Nanobody substitutions against a plant pantoate--beta-alanine ligase-like protein

The target is a pantoate--beta-alanine ligase-like protein from flowering plants (Mesangiospermae), and the sequence used may be a single domain of it. The site is a mostly helical surface toward its N terminus.

Target sequence: MSLPINKSLSIAKFAVQTGQVSCKELINSVMQEISESGGKIDYAEIEDQESLEAVEEIKKPIVFCIAAWFGKVRLIDDIEISV

Starting nanobody: EVQLQASGGGLVQAGGSLRLSCAASGRTSDIFAVAWFRQAPGKEREFVTAILWSVPLTSYTDSVKGRFTISRDNAKNTVYLEMNSLKPEDTAVYYCATVELYSDLSFNRPEDYDYWGQGTQVTVSS

The two are predicted to dock like this:
Amino acid sequence: MSLPINKSLSIAKFAVQTGQVSCKELINSVMQEISESGGKIDYAEIEDQESLEAVEEIKKPIVFCIAAWFGKVRLIDDIEISV
Amino acid sequence: EVQLQASGGGLVQAGGSLRLSCAASGRTSDIFAVAWFRQAPGKEREFVTAILWSVPLTSYTDSVKGRFTISRDNAKNTVYLEMNSLKPEDTAVYYCATVELYSDLSFNRPEDYDYWGQGTQVTVSS
Repeated sequence: MSLPINKSLSIAKFAVQTGQVSCKELINSVMQEISESGGKIDYAEIEDQESLEAVEEIKKPIVFCIAAWFGKVRLIDDIEISV
Repeated sequence: EVQLQASGGGLVQAGGSLRLSCAASGRTSDIFAVAWFRQAPGKEREFVTAILWSVPLTSYTDSVKGRFTISRDNAKNTVYLEMNSLKPEDTAVYYCATVELYSDLSFNRPEDYDYWGQGTQVTVSS
């Protein structure tokens, strides 16, 4: 059950390690993957790890947080990504 | 379980090219990523490149960027490593490995990978 969110966040970690810098594109791809796995997105957000403010480009460590519904179950997960 | 068979190694002159294959069989639906590692004599096994199983996102170590390309053929459950502009420093035994998803993965660490193929020797002469 929790594997879809963990998988999407792990794909995001891999994408950052390959040079993805656009938060908008990263969020969109993760939202699409969760939707294709049967989830309904509650929120998907990337914030700077220190300031906790939204960022447009990934230049410093971030936290990527996702909450989604799978049926009646709400799952939440996050990942810290260093650059 | 996943079984891996690496092939395609050989002897080539500097500047030449080789294509390695890593064929996966068994429970391939559990694979999250496939990586190539290499080990030169007297050295530790080092990360070369990885590709995610379900999406074609790739990662490369700096010394091979622009020269090596990893790709996947979904129909054959096979991952390829195209190695171009080969240098004597690329001489090593090349291993493919797979990992299933779990938290705290680091894609460049050999100890995080669950299944390993036999190595295939690549030798680049000057």

Residues are numbered sequentially along each chain, without an antibody numbering scheme. All structures and binding outcomes here are computed predictions, not measurements. Each variant is made from, and compared with, the best design so far, called the incumbent. The first incumbent is the starting nanobody, which cannot be placed on the target with confidence.

Variant 1. Asp104Phe and Leu105Ser change neighbouring CDR3 residues, neither of which has reliable contacts to begin with. Predicted binding is much stronger, and the variant becomes the incumbent. Phe104 packs against target Lys13 and Phe14, while Ser105 makes backbone hydrogen bonds with target Lys13 and Gln17. An aromatic ring plausibly suits the lysine's aliphatic stem and the adjacent phenyl ring better than a carboxylate does, though the two substitutions share the credit.

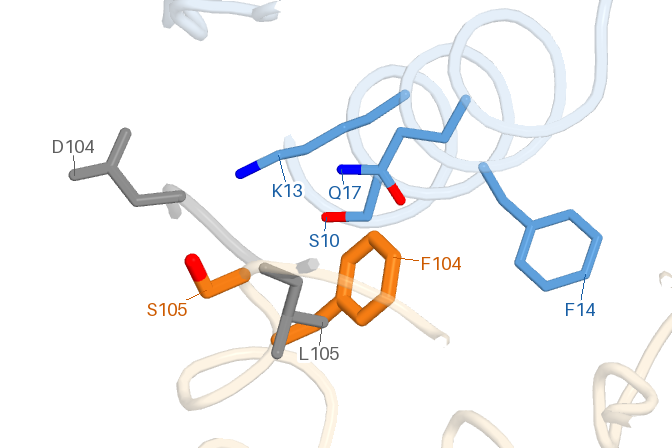
Asp104Phe and Leu105Ser near target Ser10, Lys13, Phe14 and Gln17, with the old binder laid onto the new pose (old side chains gray, new ones orange, target residues blue). These views use one predicted model apiece and draw its polar contacts as dashes; the text goes by what most predictions agree on, which may be fewer bonds.

Variant 2. Ala50Met lengthens a CDR2 side chain that only grazes target Phe14. The modelled interface deteriorates sharply, and the incumbent stays. No dependable pose remains, perhaps because methionine needs more room than there is beside the target's ring.

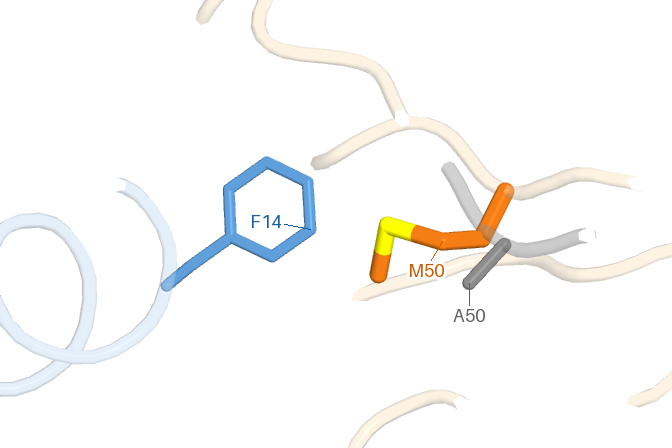
Ala50Met beside target Phe14.

Variant 3. Leu57Trp in CDR2 accompanies Phe104Leu in CDR3. Leu57 rests on target Phe14, and Phe104 on target Lys13 and Phe14. Predicted binding is much weaker, so neither is kept. The nanobody has no reliable placement. Crowding by tryptophan or loss of the flat ring at 104 could each upset the packing around target Phe14.

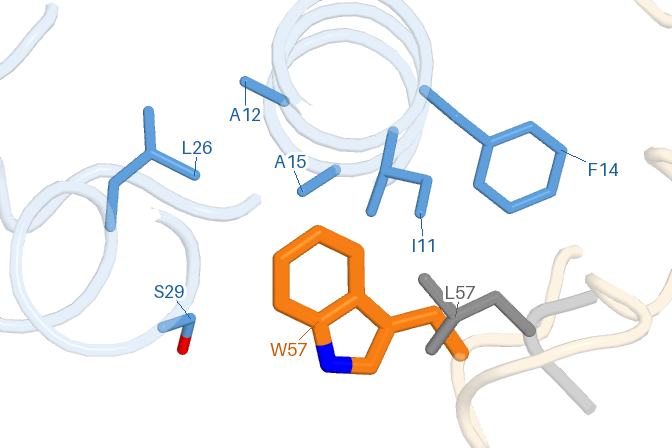
Leu57Trp among target Ile11, Ala12, Phe14, Ala15, Leu26 and Ser29.

Variant 4. Val55Arg replaces a CDR2 valine that lies against target Ile11. The modelled interface improves, and Arg55 is carried forward. It forms salt bridges with target Glu33 and Glu36. The long, positively charged side chain reaches an acidic patch that valine cannot, which probably accounts for the gain.

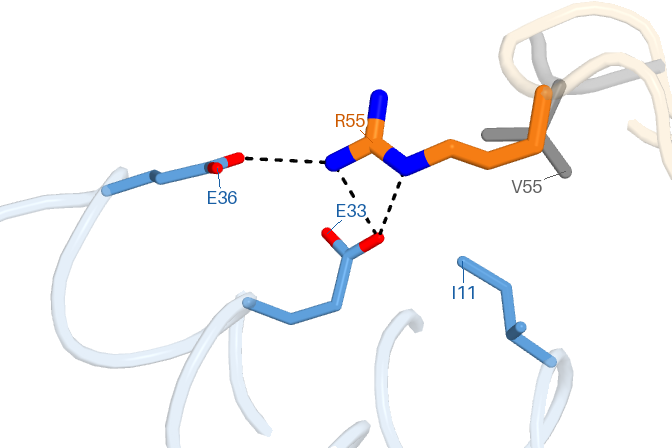
Val55Arg with target Ile11, Glu33 and Glu36.

Variant 5. Leu57Met in CDR2 is paired with Ser106Thr in CDR3. Leu57 now contacts target Phe14 and Ala15, and Ser106 brushes target Gln17. Predicted binding is stronger, and both substitutions enter the incumbent. Met57 keeps the leucine's contacts and adds target Ile11, while Thr106 remains marginal to target Gln17. A flexible, unbranched chain may fit this hydrophobic patch better, but its effect is not separated from the threonine's.

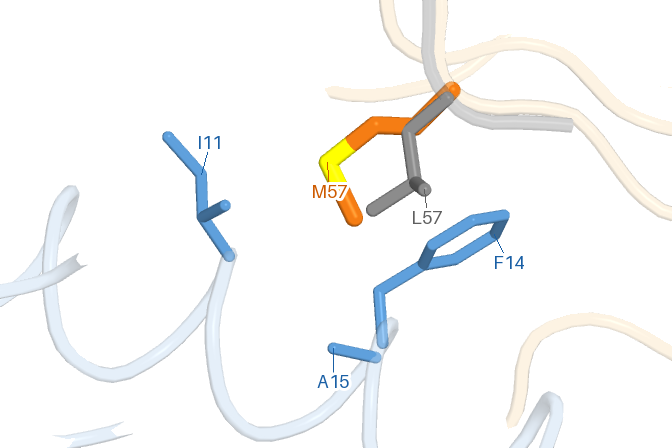
Leu57Met with target Ile11, Phe14 and Ala15.

Variant 6. Arg55Ile and Phe107Lys alter CDR2 and CDR3 together. Arg55 pairs with target Glu33 and Glu36; Phe107 packs against target Phe14, Gln17 and Thr18 and has a backbone hydrogen bond with that glutamine. The result is much weaker predicted binding, and the variant is dropped. Its pose is uncertain. Isoleucine cannot form salt bridges, but the similar Val55 allowed a pose earlier, so exchanging the ring at 107 for a charge probably contributes.

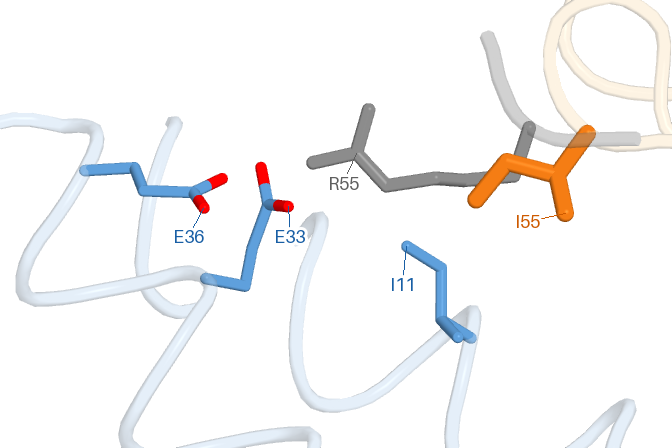
Arg55Ile with target Ile11, Glu33 and Glu36.

Variant 7. Phe104Trp enlarges the CDR3 ring that sits on target Lys13 and Phe14. Predicted binding is weaker, and Phe104 stays. Trp104 retains those contacts and adds target Ser10, but binder Tyr102 leaves target Asn6, and binder Ser105 and Phe107 lose their backbone hydrogen bonds with target Gln17. The larger ring seems to shift the loop, costing its neighbours more than it gains.

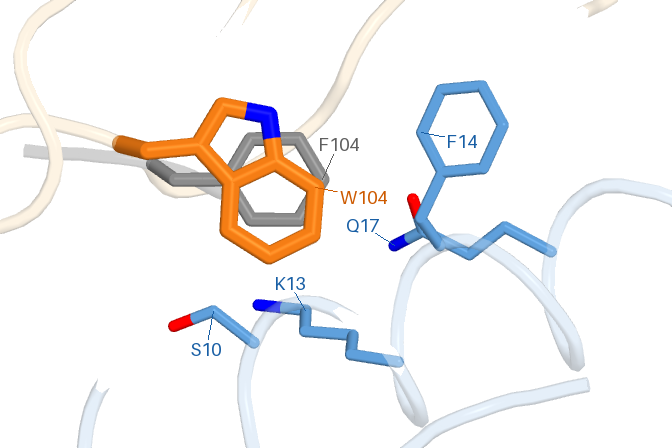
Phe104Trp with target Ser10, Lys13, Phe14 and Gln17.

Variant 8. Ser54Gly removes the side chain of a CDR2 serine that hydrogen-bonds to target Lys7. The modelled interface deteriorates, leaving the incumbent in place. Gly54 makes no persistent contact with the target. The missing hydrogen bond is the likely cause, and glycine may also loosen the loop.

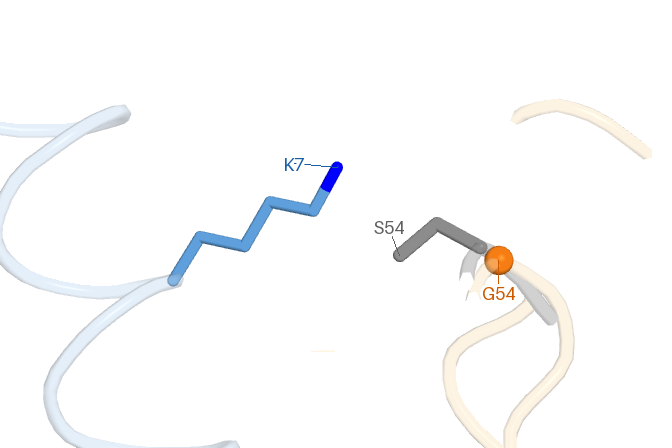
Ser54Gly beside target Lys7.

Variant 9. Phe32Asp changes a CDR1 residue that packs against target Ser10 and Ile11. Predicted binding becomes much weaker, and the substitution is discarded. The complex cannot be modelled with confidence. Aspartate probably fails to cover the isoleucine, and burying a charge against a nonpolar side chain is costly.

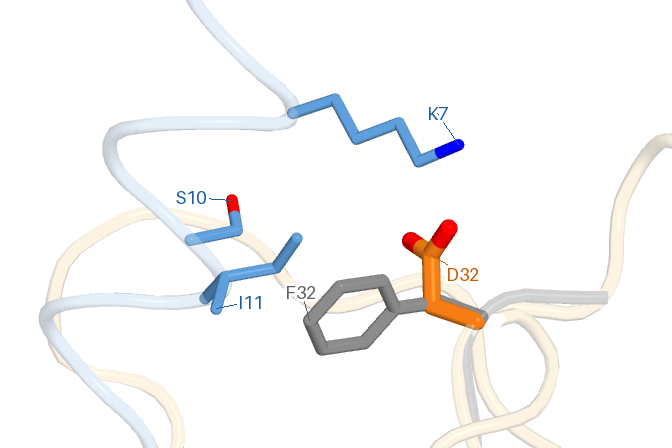
Phe32Asp near target Lys7, Ser10 and Ile11, with the variant laid onto the earlier design's pose.

Variant 10. Leu52Val and Met57Ile put beta-branched residues into CDR2. Both original side chains touch target Ile11 and Phe14, and Met57 also touches target Ala15. The modelled interface deteriorates greatly, so the incumbent holds. Val52 keeps the same partners, but Ile57 retains only target Phe14. Elsewhere, binder Ala50 now packs against target Phe14 and binder Arg55 against target Gln32. Reach and shape appear to matter as well as hydrophobicity, although either substitution could be responsible.

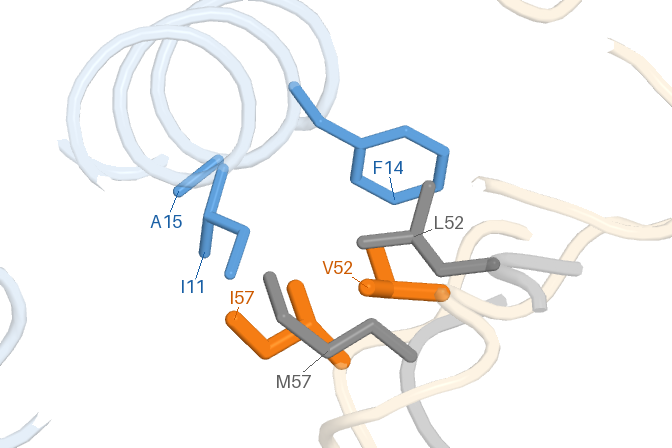
Leu52Val and Met57Ile with target Ile11, Phe14 and Ala15.

Variant 11. Leu52Tyr in CDR2 comes with Tyr102Phe in CDR3. Leu52 lies against target Ile11 and Phe14, and Tyr102 against target Met1, Leu3 and Asn6. Predicted binding is much weaker, and neither is adopted. No trustworthy pose emerges. Fitting a tyrosine into the leucine's space seems more disruptive than removing a hydroxyl at 102, but this pair cannot settle the matter.

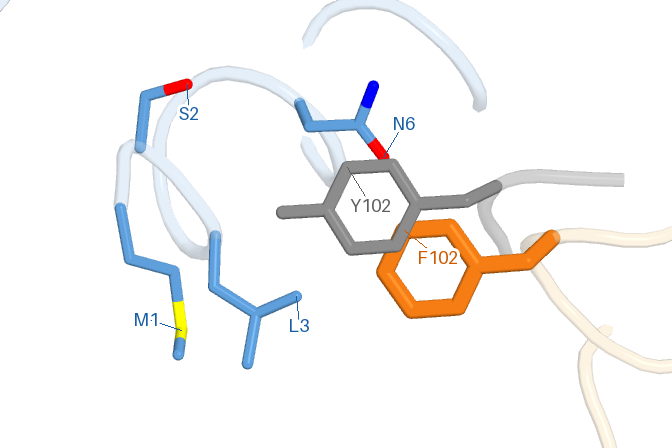
Tyr102Phe with target Met1, Ser2, Leu3 and Asn6.

Variant 12. Ser54Asn and Arg55Ile replace adjacent CDR2 residues, the hydrogen-bond partner of target Lys7 and the salt-bridge partner of target Glu33 and Glu36. A large deterioration of the modelled interface follows, and the incumbent is unchanged. The placement is again unreliable. Charge pairing is no longer possible at 55, and asparagine may not reproduce the serine's geometry, so both polar anchors could be lost at once.

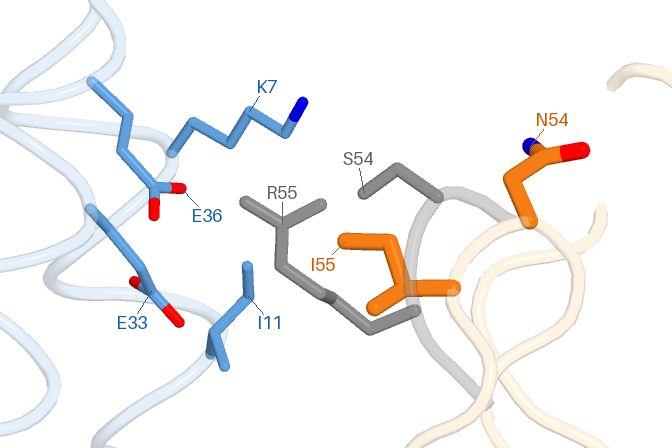
Ser54Asn and Arg55Ile with target Lys7, Ile11, Glu33 and Glu36.

Variant 13. Phe104Asn and Phe107Lys make two CDR3 aromatics polar. Together the rings cover target Lys13, Phe14, Gln17 and Thr18. Predicted binding is far weaker, and both phenylalanines stay. Asn104 makes only a backbone hydrogen bond with target Lys13, and Lys107 finds no lasting partner. Binder Ser59 gains contact with target Phe14, but binder Tyr102 loses target Asn6, and binder Ser105 loses its backbone hydrogen bonds. The rings likely help hold the whole loop against the helix.

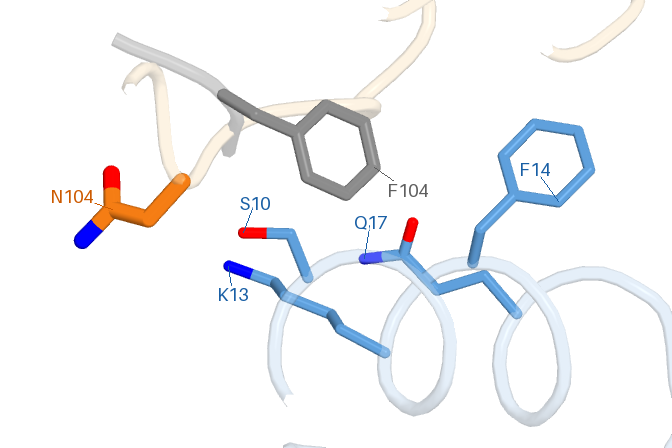
Phe104Asn with target Ser10, Lys13, Phe14 and Gln17.

Variant 14. Ser59Arg in CDR2 is combined with Leu101Tyr in CDR3. Ser59 touches target Thr18, and Leu101 touches target Asn6 and Lys7. The modelled interface deteriorates severely, and the pair is set aside. Arg59 still meets target Thr18, Tyr101 contacts target Lys7 and Ser10 instead of Asn6, and binder Phe32 picks up target Phe14. The added bulk may shift the nanobody, but these contacts do not explain so large a loss.

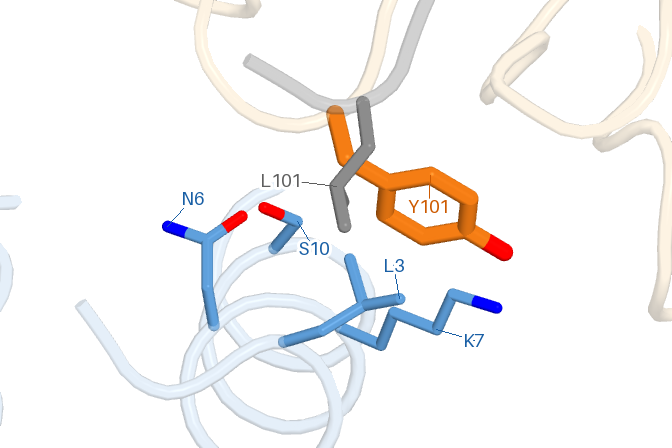
Leu101Tyr with target Leu3, Asn6, Lys7 and Ser10.

Variant 15. Ser59Val changes the CDR2 residue next to target Thr18, and Phe107Tyr adds a hydroxyl to the CDR3 ring on target Phe14, Gln17 and Thr18. Predicted binding is about the same, and the incumbent is retained. Val59 contacts target Phe14 as well as Thr18, while Tyr107 preserves the phenylalanine's packing and backbone hydrogen bond. Both positions appear to tolerate modest changes, and the extra contact brings no evident net benefit.

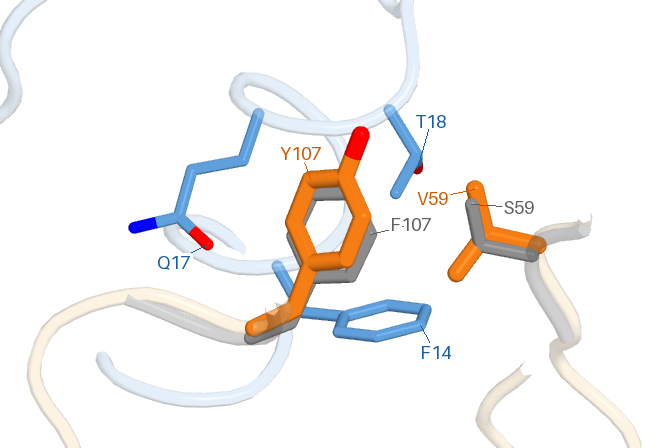
Ser59Val and Phe107Tyr with target Phe14, Gln17 and Thr18.

Variant 16. Leu52Tyr is paired with Leu101Ile. The CDR2 leucine packs against target Ile11 and Phe14, and the CDR3 leucine against target Asn6 and Lys7. Much weaker binding is predicted, so both leucines remain. There is no credible pose. Tyr52 is shared with variant 11, which points toward crowding there, though branching at 101 may also hurt.

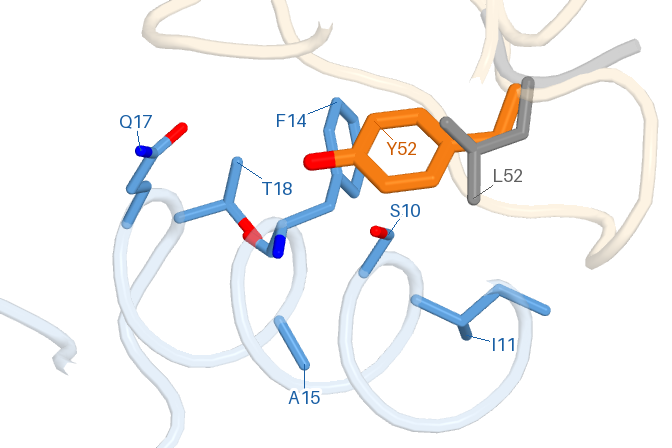
Leu52Tyr near target Ser10, Ile11, Phe14, Ala15, Gln17 and Thr18, with the variant laid onto the earlier design's pose.

Variant 17. Ser59Thr in CDR2 accompanies Tyr102Phe in CDR3. Ser59 contacts target Thr18, and Tyr102 contacts target Met1, Leu3 and Asn6. The modelled interface is essentially unchanged, and the incumbent stands. Thr59 adds target Phe14, while Phe102 keeps target Leu3 and Asn6 but loses Met1. The hydroxyl at 102 seems dispensable, making Leu52Tyr the likelier cause of the loss in variant 11.

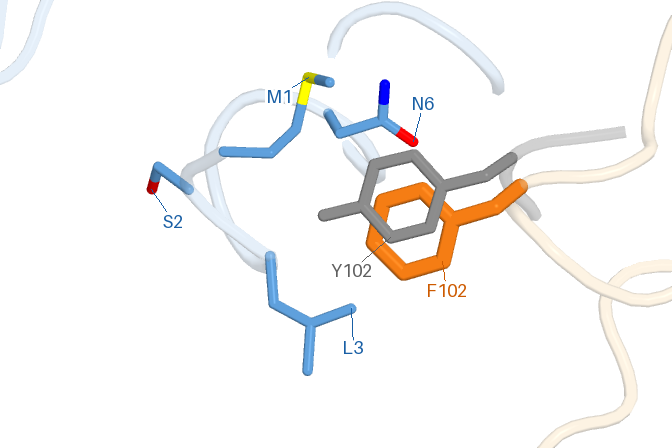
Tyr102Phe with target Met1, Ser2, Leu3 and Asn6.

Variant 18. Leu52Tyr and Ser54Pro both fall in CDR2, where Leu52 meets target Ile11 and Phe14 and Ser54 hydrogen-bonds to target Lys7. Predicted binding is again much weaker, and the variant is not kept. As with every Tyr52 variant, the pose cannot be trusted. Tyrosine is probably too large, while proline removes the serine's hydroxyl and constrains the backbone.

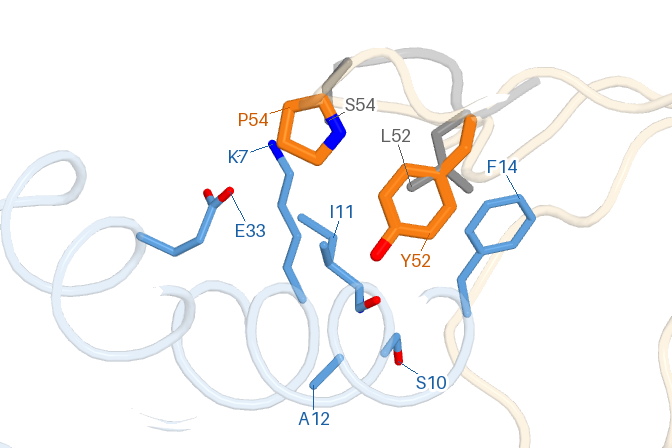
Leu52Tyr and Ser54Pro near target Lys7, Ser10, Ile11, Ala12, Phe14 and Glu33, with the variant laid onto the earlier design's pose.

The best design is variant 5, which carries Val55Arg, Leu57Met, Asp104Phe, Leu105Ser and Ser106Thr. Its predicted binding is much stronger than that of the starting nanobody, and its interface is modelled with moderate confidence.

Final nanobody: EVQLQASGGGLVQAGGSLRLSCAASGRTSDIFAVAWFRQAPGKEREFVTAILWSRPMTSYTDSVKGRFTISRDNAKNTVYLEMNSLKPEDTAVYYCATVELYSFSTFNRPEDYDYWGQGTQVTVSS

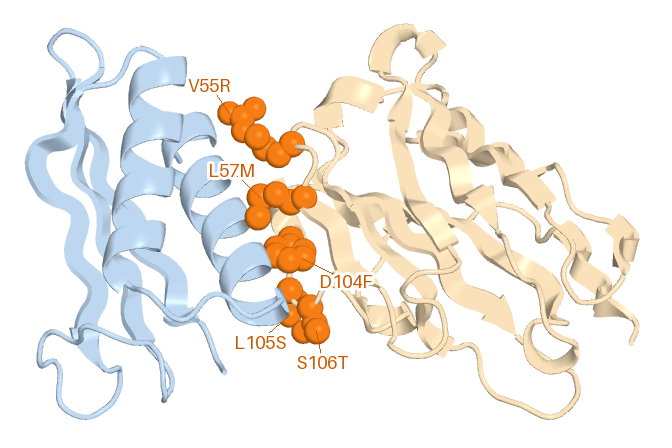
The whole final complex, with the target pale blue, the binder pale orange and the side chains that differ from the start as orange spheres.

The predictions favor a binder that covers the hydrophobic helix face around target Ile11 and Phe14 with closely fitted side chains. On the nanobody, that means phenylalanine at 32, leucine at 52, methionine at 57, phenylalanine at 104, and phenylalanine or tyrosine at 107. Leu101 and either aromatic at 102 extend the packing toward the target's N terminus. Around this core, the models favor Arg55 for target Glu33 and Glu36, Ser54 for target Lys7, and a CDR3 shape that lets binder residues 105 and 107 keep their backbone hydrogen bonds to the helix. Binder position 59 accepts serine, threonine or valine in the combinations tried.

Single substitutions argue against methionine at binder position 50, tryptophan at 104, aspartate at 32 and glycine at 54. Less certainly, because they are tested only in pairs, the predictions disfavor tyrosine at 52, beta-branching at 52 and 57, loss of the charge at 55, and polar replacements for the rings at 104 and 107. Throughout, a larger side chain or an added contact is worth little if it displaces the packing and hydrogen bonds around it.